# A nanobody against an ArnR1-like winged helix-turn-helix protein

The starting design was a nanobody that sat against the ArnR1-like winged helix-turn-helix domain-containing protein of Sulfodiicoccus acidiphilus, using all three CDR loops and part of its framework.

Target sequence: MRMLNKRELAIYLELRRKFGYLPFNIGDALSHMRPYFSPKVVLSVLRYLIKSGLVSEIDNFTFKLNDLEDYLFIDVVYPYLLRKASLRRRSQR

Starting nanobody: QVQLQESGGGLVQAGGSLRLSCAASGSGFNIIYMGWYRQAPGKQRELLASISFSGRIIYADSVKDRFTISRDNAKNTVYLQINSLKPEDTAVYYCNSGVVTDGGNRGVYWGQGTQVTVSS

Backbone model:
Amino acid sequence: MRMLNKRELAIYLELRRKFGYLPFNIGDALSHMRPYFSPKVVLSVLRYLIKSGLVSEIDNFTFKLNDLEDYLFIDVVYPYLLRKASLRRRSQR
Amino acid sequence: QVQLQESGGGLVQAGGSLRLSCAASGSGFNIIYMGWYRQAPGKQRELLASISFSGRIIYADSVKDRFTISRDNAKNTVYLQINSLKPEDTAVYYCNSGVVTDGGNRGVYWGQGTQVTVSS
Repeated sequence: MRMLNKRELAIYLELRRKFGYLPFNIGDALSHMRPYFSPKVVLSVLRYLIKSGLVSEIDNFTFKLNDLEDYLFIDVVYPYLLRKASLRRRSQR
Repeated sequence: QVQLQESGGGLVQAGGSLRLSCAASGSGFNIIYMGWYRQAPGKQRELLASISFSGRIIYADSVKDRFTISRDNAKNTVYLQINSLKPEDTAVYYCNSGVVTDGGNRGVYWGQGTQVTVSS
């Protein structure tokens, strides 16, 4: 999985500022982001954020943000640290 | 696959309390969050509480004085203590969970629900 670009991060963090981690309706999200990005752009970014695990689709029109730090620990930090520990145990045997 | 099983619902008199449980079972997944929702007949499903991987807790304003979410990570189980129950709390209570599988896929799973009925 690639790192978030500036646009993706901005959309995630602005939605987090507006809605926190409470469920939100897609229409409300598109309306809130309208001064900055078209609905097409916001939808495209949301699809990627869902694929990456930073957004969960609760139902067809309702979403929630997941915690960015939790995502990083689950997907990046813990897999990396477990791999490093495994390699270290092997080299010390 | 992930299965969520709620328990602890039932009939209770107004002013009473219940403790709901939701256990996540299966293999090949990690929990991103677990949460509780409810749905009364003819109404939209509403969030009550959730707890994230790191322990961040969120409550809906309507219930934060009466409901408490907690978890037991060793059992992949989340609990909802519901106190001072009112007839308006009558609903089906659902557990949900956002997970990541060993294949890297992300998903949201729902339990089948447990009925809570509060009599006056």

All structures and effects on binding described here were computed by a prediction model, not measured in a laboratory. Numbering is sequential along each chain and follows no antibody scheme.

CDR1 rested on target N66 and the neighbouring strands, while CDR2 stretched from target Y21 past the acidic D67 and D70. CDR3 reached target S52 and D75, and the framework leaned on target P23 and I58. Each variant was made from the incumbent, the best design up to that point.

## CDR2 at target D70 and CDR1 at target N66

F53V+S54N changed the tip of CDR2. Binder F53 had lain against target D70, F73 and I74, both old residues had hydrogen-bonded to D70 through their backbones, and the S54 hydroxyl had bonded to it too. The pair was predicted to be harmful. No reliable pose emerged, so disruption of the grip on D70 was only a possible cause.

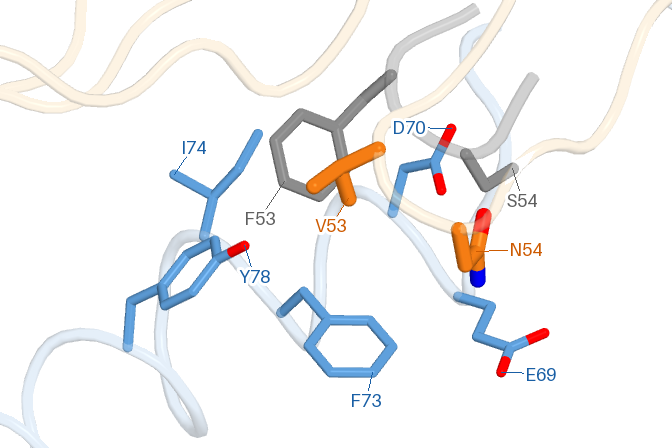
F53V+S54N near target D70, F73 and I74, with old side chains gray, new ones orange and target residues blue. Each close-up shows one of several predicted models, with close polar atoms joined by dashes; a bond that most other predictions lack is treated as absent in the text.

In Y33N+R56K, the binder gave up a tyrosine that touched target S56, K64 and N66, and an arginine that lay on target Y21 and paired with D67. Affinity was expected to stay about the same, and the incumbent stood. Binder N33 hydrogen-bonded to target N66, and K56 formed salt bridges with target D67 and E69. These gains may have offset the missing ring and the lost bond from binder S52 to target D70.

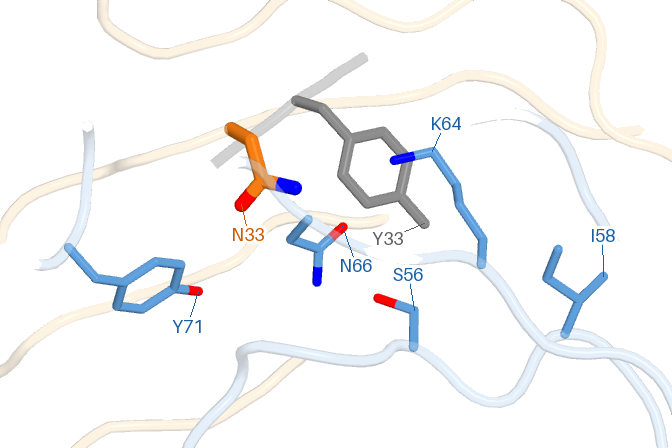
Y33N among target S56, K64 and N66.

F53H+S54Y replaced the two CDR2 residues holding target D70 with a polar ring and a bulky phenol. This was predicted to diminish binding. The nanobody could not be placed with confidence, leaving no contacts to explain the result.

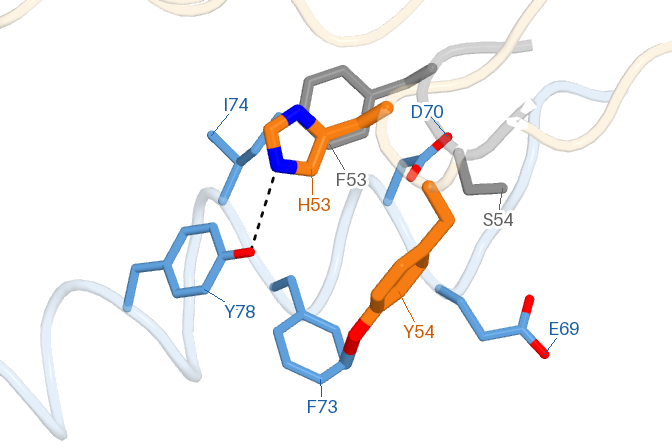
F53H+S54Y beside target D70, F73, I74 and Y78.

F53L+V108I exchanged the binder's phenyl ring on the D70 helix for leucine and enlarged the CDR3 valine that touched target S56. The variant was inferior by the score. Its pose was uncertain, and neither mutation could be blamed separately.

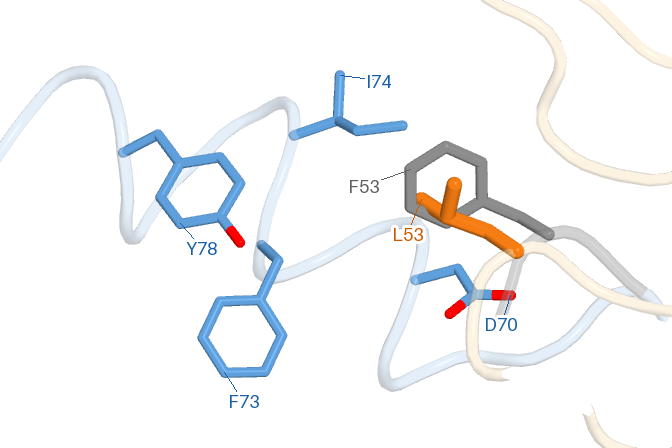
F53L next to target D70, F73 and I74.

Y33W+I58T enlarged the binder's ring over target S56, K64 and N66 and trimmed the isoleucine lying on target Y21 and L22. It was predicted to boost binding greatly and became the incumbent. W33 stayed on target N66 and hydrogen-bonded to Y71, while binder I32 gained contact with target D70 and Y71, and binder R56 paired with target E69. T58 only grazed its neighbours, and the side chains of binder S52 and S54 released target D70. Better seating of CDR1 seemed the likely gain, although the two mutations were not tested apart.

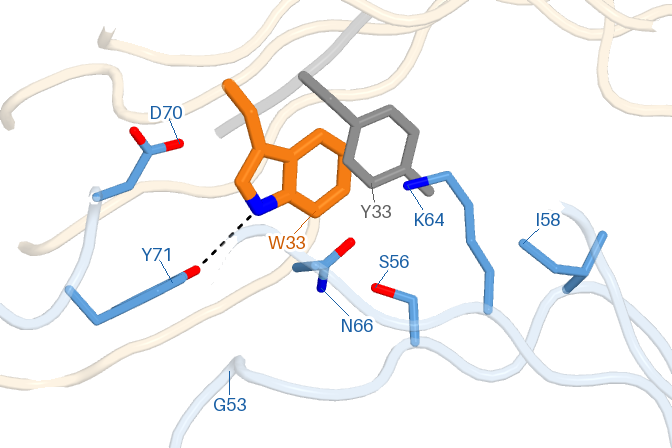
Y33W with target K64, N66, D70 and Y71.

W33V+S54A removed the binder's indole from target N66 and Y71, along with the hydroxyl of a serine whose backbone bonded to target D70. The combination was predicted to destabilize the complex severely. No dependable pose was found, though valine could hardly have matched the indole's reach or supplied its hydrogen bond.

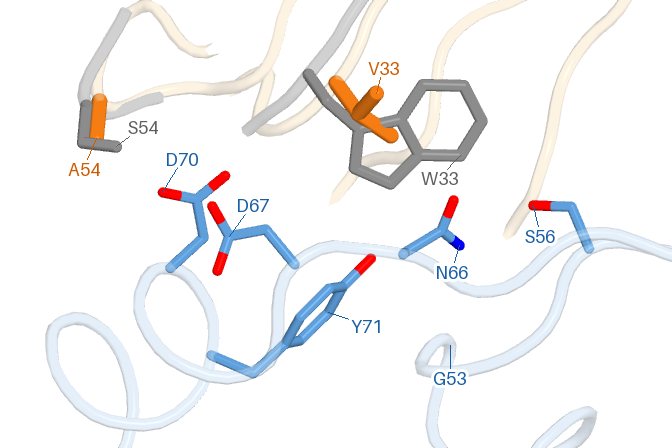
W33V+S54A near target N66, D70 and Y71.

## The flanks at target Y21 and D75, and the helix between

S54A+T58R combined the same serine mutation, beside target D70, with an arginine where binder T58 had skimmed target Y21 and L22. It was expected to reduce affinity. R58 lay on target Y21 and paired with D67, but binder R56 lost its own contact with Y21, and A54 no longer bonded to target D70. The new arginine may simply have competed with R56 while the loop's hold loosened.

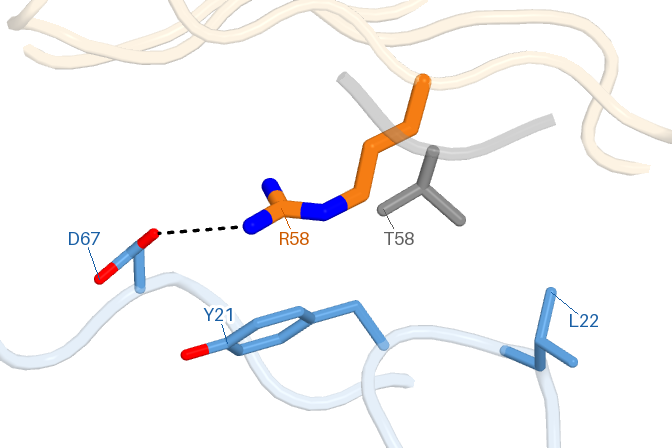
T58R beside target Y21, L22 and D67.

W33N+R106N put asparagine in place of both the tryptophan on target N66 and Y71 and the CDR3 arginine, which touched target M1, S52 and Y71 and paired with D75. The change was predicted to be harmless but brought no gain, so it was not kept. The nanobody adopted a different pose, with N33 on target N60 and N106 on target F61. The tie therefore said little about whether the original pose could spare either residue.

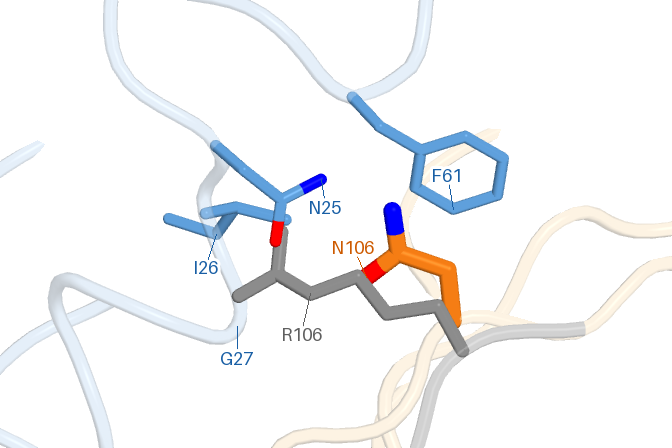
R106N near target N25, I26 and F61, with the old binder laid onto the new pose.

F53L+V108N altered a binder phenylalanine that by then touched target D70 and Y78, and a valine only brushing target S56. Predicted to be helpful, both mutations were carried forward. L53 kept its backbone bond and packing with target D70, N108 made little contact, and binder S52 settled against target D67. These modest changes did not clearly explain the gain. F53L had fared worse alongside V108I in the starting design, so the partner mutation or the background probably mattered.

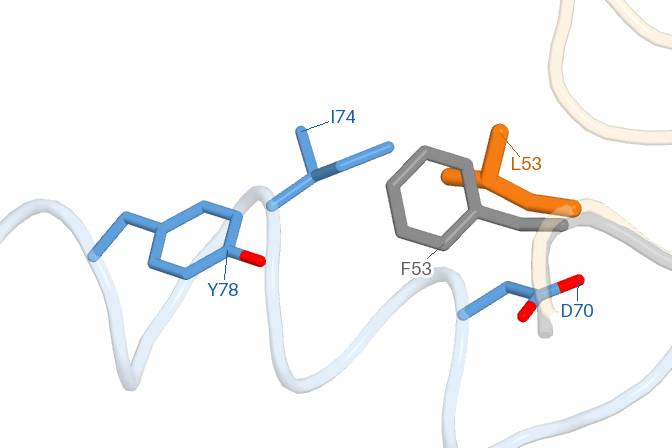
F53L with target D70, I74 and Y78.

S50E+R106S placed an acid where binder S50 had scarcely reached target K64, and shortened the arginine that held the backbone of target S52 and the carboxylate of D75. The variant was far inferior by the score. E50 did form a salt bridge with target K64, but S106 lost the arginine's polar links, the pose shifted, and binder W33 lost its bond to target Y71. The new ion pair apparently could not make up for those losses.

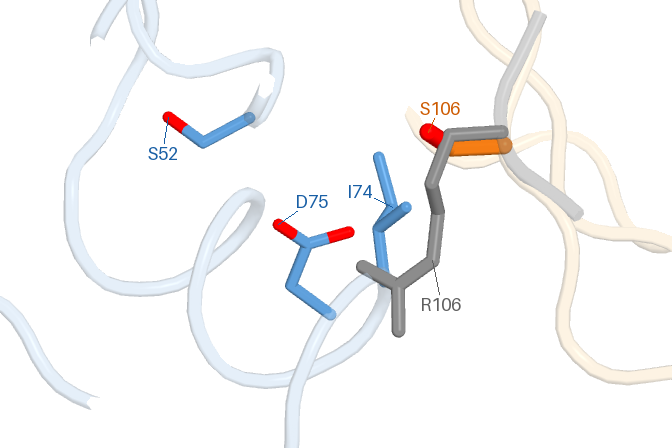
R106S near target S52, I74 and D75, with the old binder superposed on the new pose.

## The helix face at target D70, Y71 and I74, and its surroundings

I32M+L53R changed the CDR1 isoleucine on target D70, Y71 and I74 and the CDR2 leucine on D70. The pair was expected to enhance affinity and gave the new incumbent. M32 kept the same neighbours, while R53 lost the backbone bond but lay along target D70 and I74. The hydroxyls of binder S52 and S54 regained target D70, and binder W33 reached target K64. R53 formed no salt bridge, so the benefit may have come from flexible side chains letting both loops fit more closely.

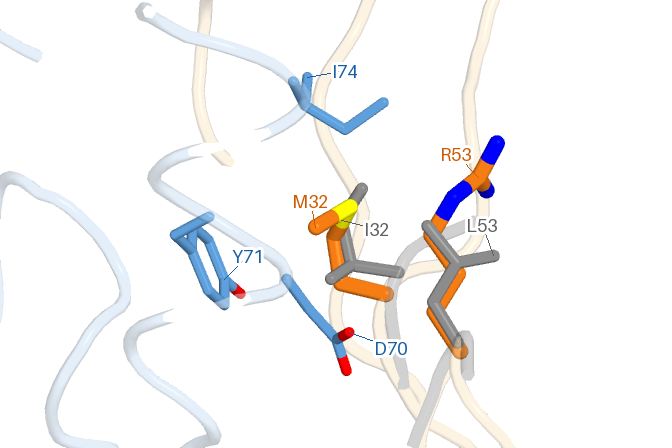
I32M+L53R against target D70, Y71 and I74.

W33D+V100W replaced the binder's indole on target K64, N66 and Y71 with an acid, and enlarged the CDR3 valine on target Y71 and I74. Binding was predicted to diminish sharply. D33 paired with target K64 but sat close to the like-charged D70. W100 spread across target G53, Y71, I74 and D75, while binder R53 lost its hold on the helix. Charge repulsion, loss of the indole and crowding could each have contributed.

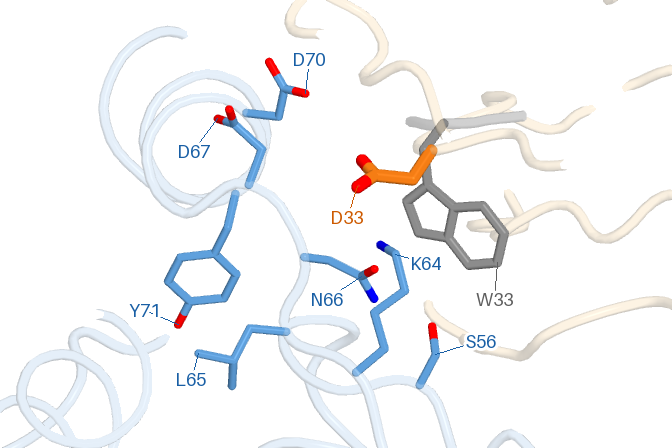
W33D among target K64, N66, D70 and Y71.

T58R+R106G added an arginine where binder T58 now rested on target Y21 and L22, and removed the one linking CDR3 to target S52 and D75. This was predicted to be very harmful, and the pose could not be trusted. Loss of the D75 salt bridge was a plausible cause, but T58R had also appeared in an earlier losing variant.

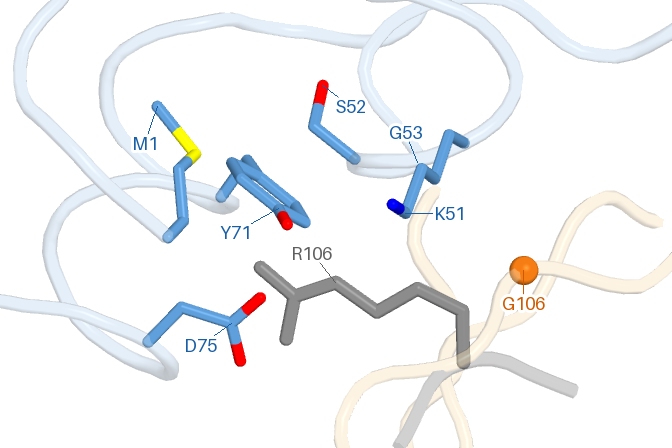
R106G near target S52, Y71 and D75.

N30I+S54Y changed a CDR1 asparagine at the fringe of target I74 and the serine that bonded to target D70 through both backbone and hydroxyl. The mutations were predicted to destabilize the complex. I30 found no consistent partner, and Y54 lay on target D70, F73 and Y78, hydrogen-bonding to Y78 instead. The added surface seemingly did not repay the lost bonds to D70.

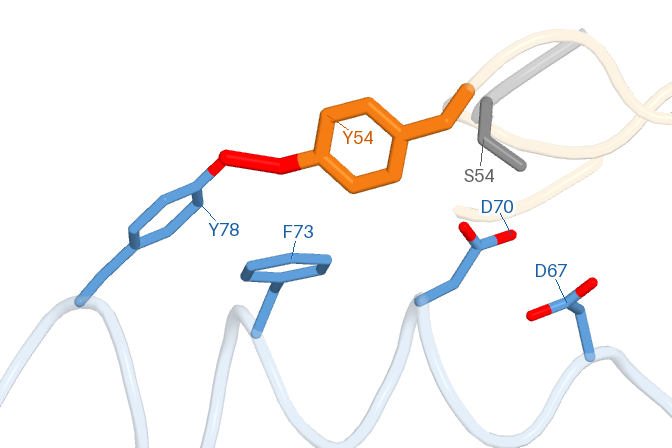
S54Y beside target D70, F73 and Y78.

M32Y+S52A swapped the binder's methionine on target D70, Y71 and I74 for a rigid ring, and deleted the hydroxyl by which binder S52 held D70. It was expected to reduce affinity substantially, and no credible pose remained. Earlier incumbents had managed without that serine's bond, which made crowding by the tyrosine a reasonable but unproven suspect.

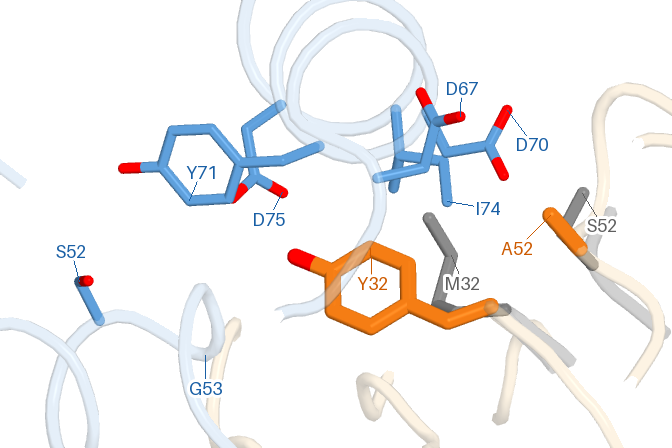
M32Y+S52A near target D67, D70, Y71 and I74.

W33D+R56Y replaced the tryptophan on target K64, N66 and Y71 and the arginine spanning target Y21 and D67. By the score, the result was markedly inferior. D33 again paired with target K64 while lying near D70, and Y56 kept target Y21 but lost the salt bridge. Binder R53 and V100 both slipped off target I74. Adding an acid and removing a base probably suited this acidic surface poorly.

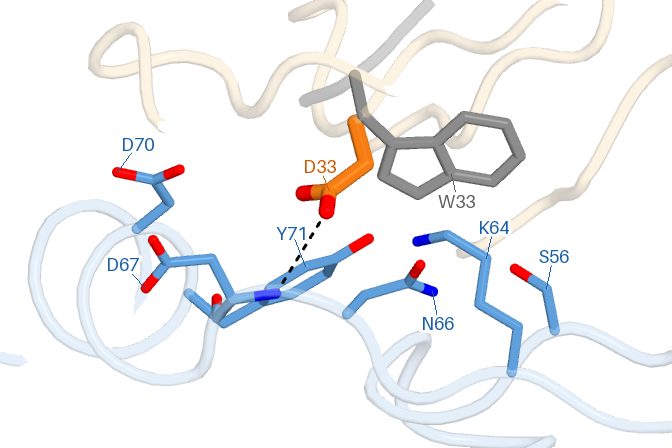
W33D with target K64, N66, D67 and D70.

## The interface as a whole

The best design carried I32M+Y33W+F53R+I58T+V108N. It was predicted to bind far better than the starting nanobody, with a confidently modelled interface.

Final nanobody: QVQLQESGGGLVQAGGSLRLSCAASGSGFNIMWMGWYRQAPGKQRELLASISRSGRITYADSVKDRFTISRDNAKNTVYLQINSLKPEDTAVYYCNSGVVTDGGNRGNYWGQGTQVTVSS

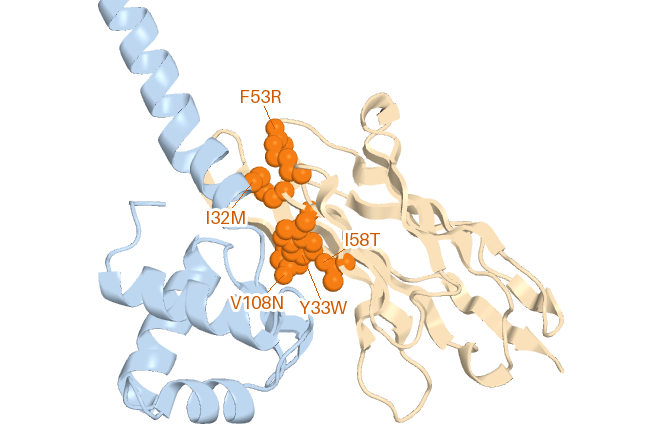
The final complex, with the target pale blue, the binder pale orange and side chains that differ from the start as orange spheres.

Because mutations always came in pairs, preferences at single positions remained inferences. The predictions favored tryptophan at binder position 33, covering target K64 and N66 and hydrogen-bonding to Y71. Beside it they favored aliphatic side chains at binder 32 and 100 on target Y71 and I74, and a flexible chain at binder 53, where a ring was unnecessary. Small serines at binder 52 and 54 suited target D70, while arginines at binder 56 and 106 met target D67 and D75, with lysine apparently tolerated at 56. Threonine sufficed at binder 58, and framework Y37 and L47 rested on target I58 and P23.

The predictions disfavored variants with aspartate or valine at binder 33, tyrosine at 32, arginine at 58, or any tested replacement of serine 54. Variants lacking binder R106 either fell far behind or moved to another pose. New salt bridges to target K64 never compensated for a weakened hold on the target's acidic stretch from D67 to D75.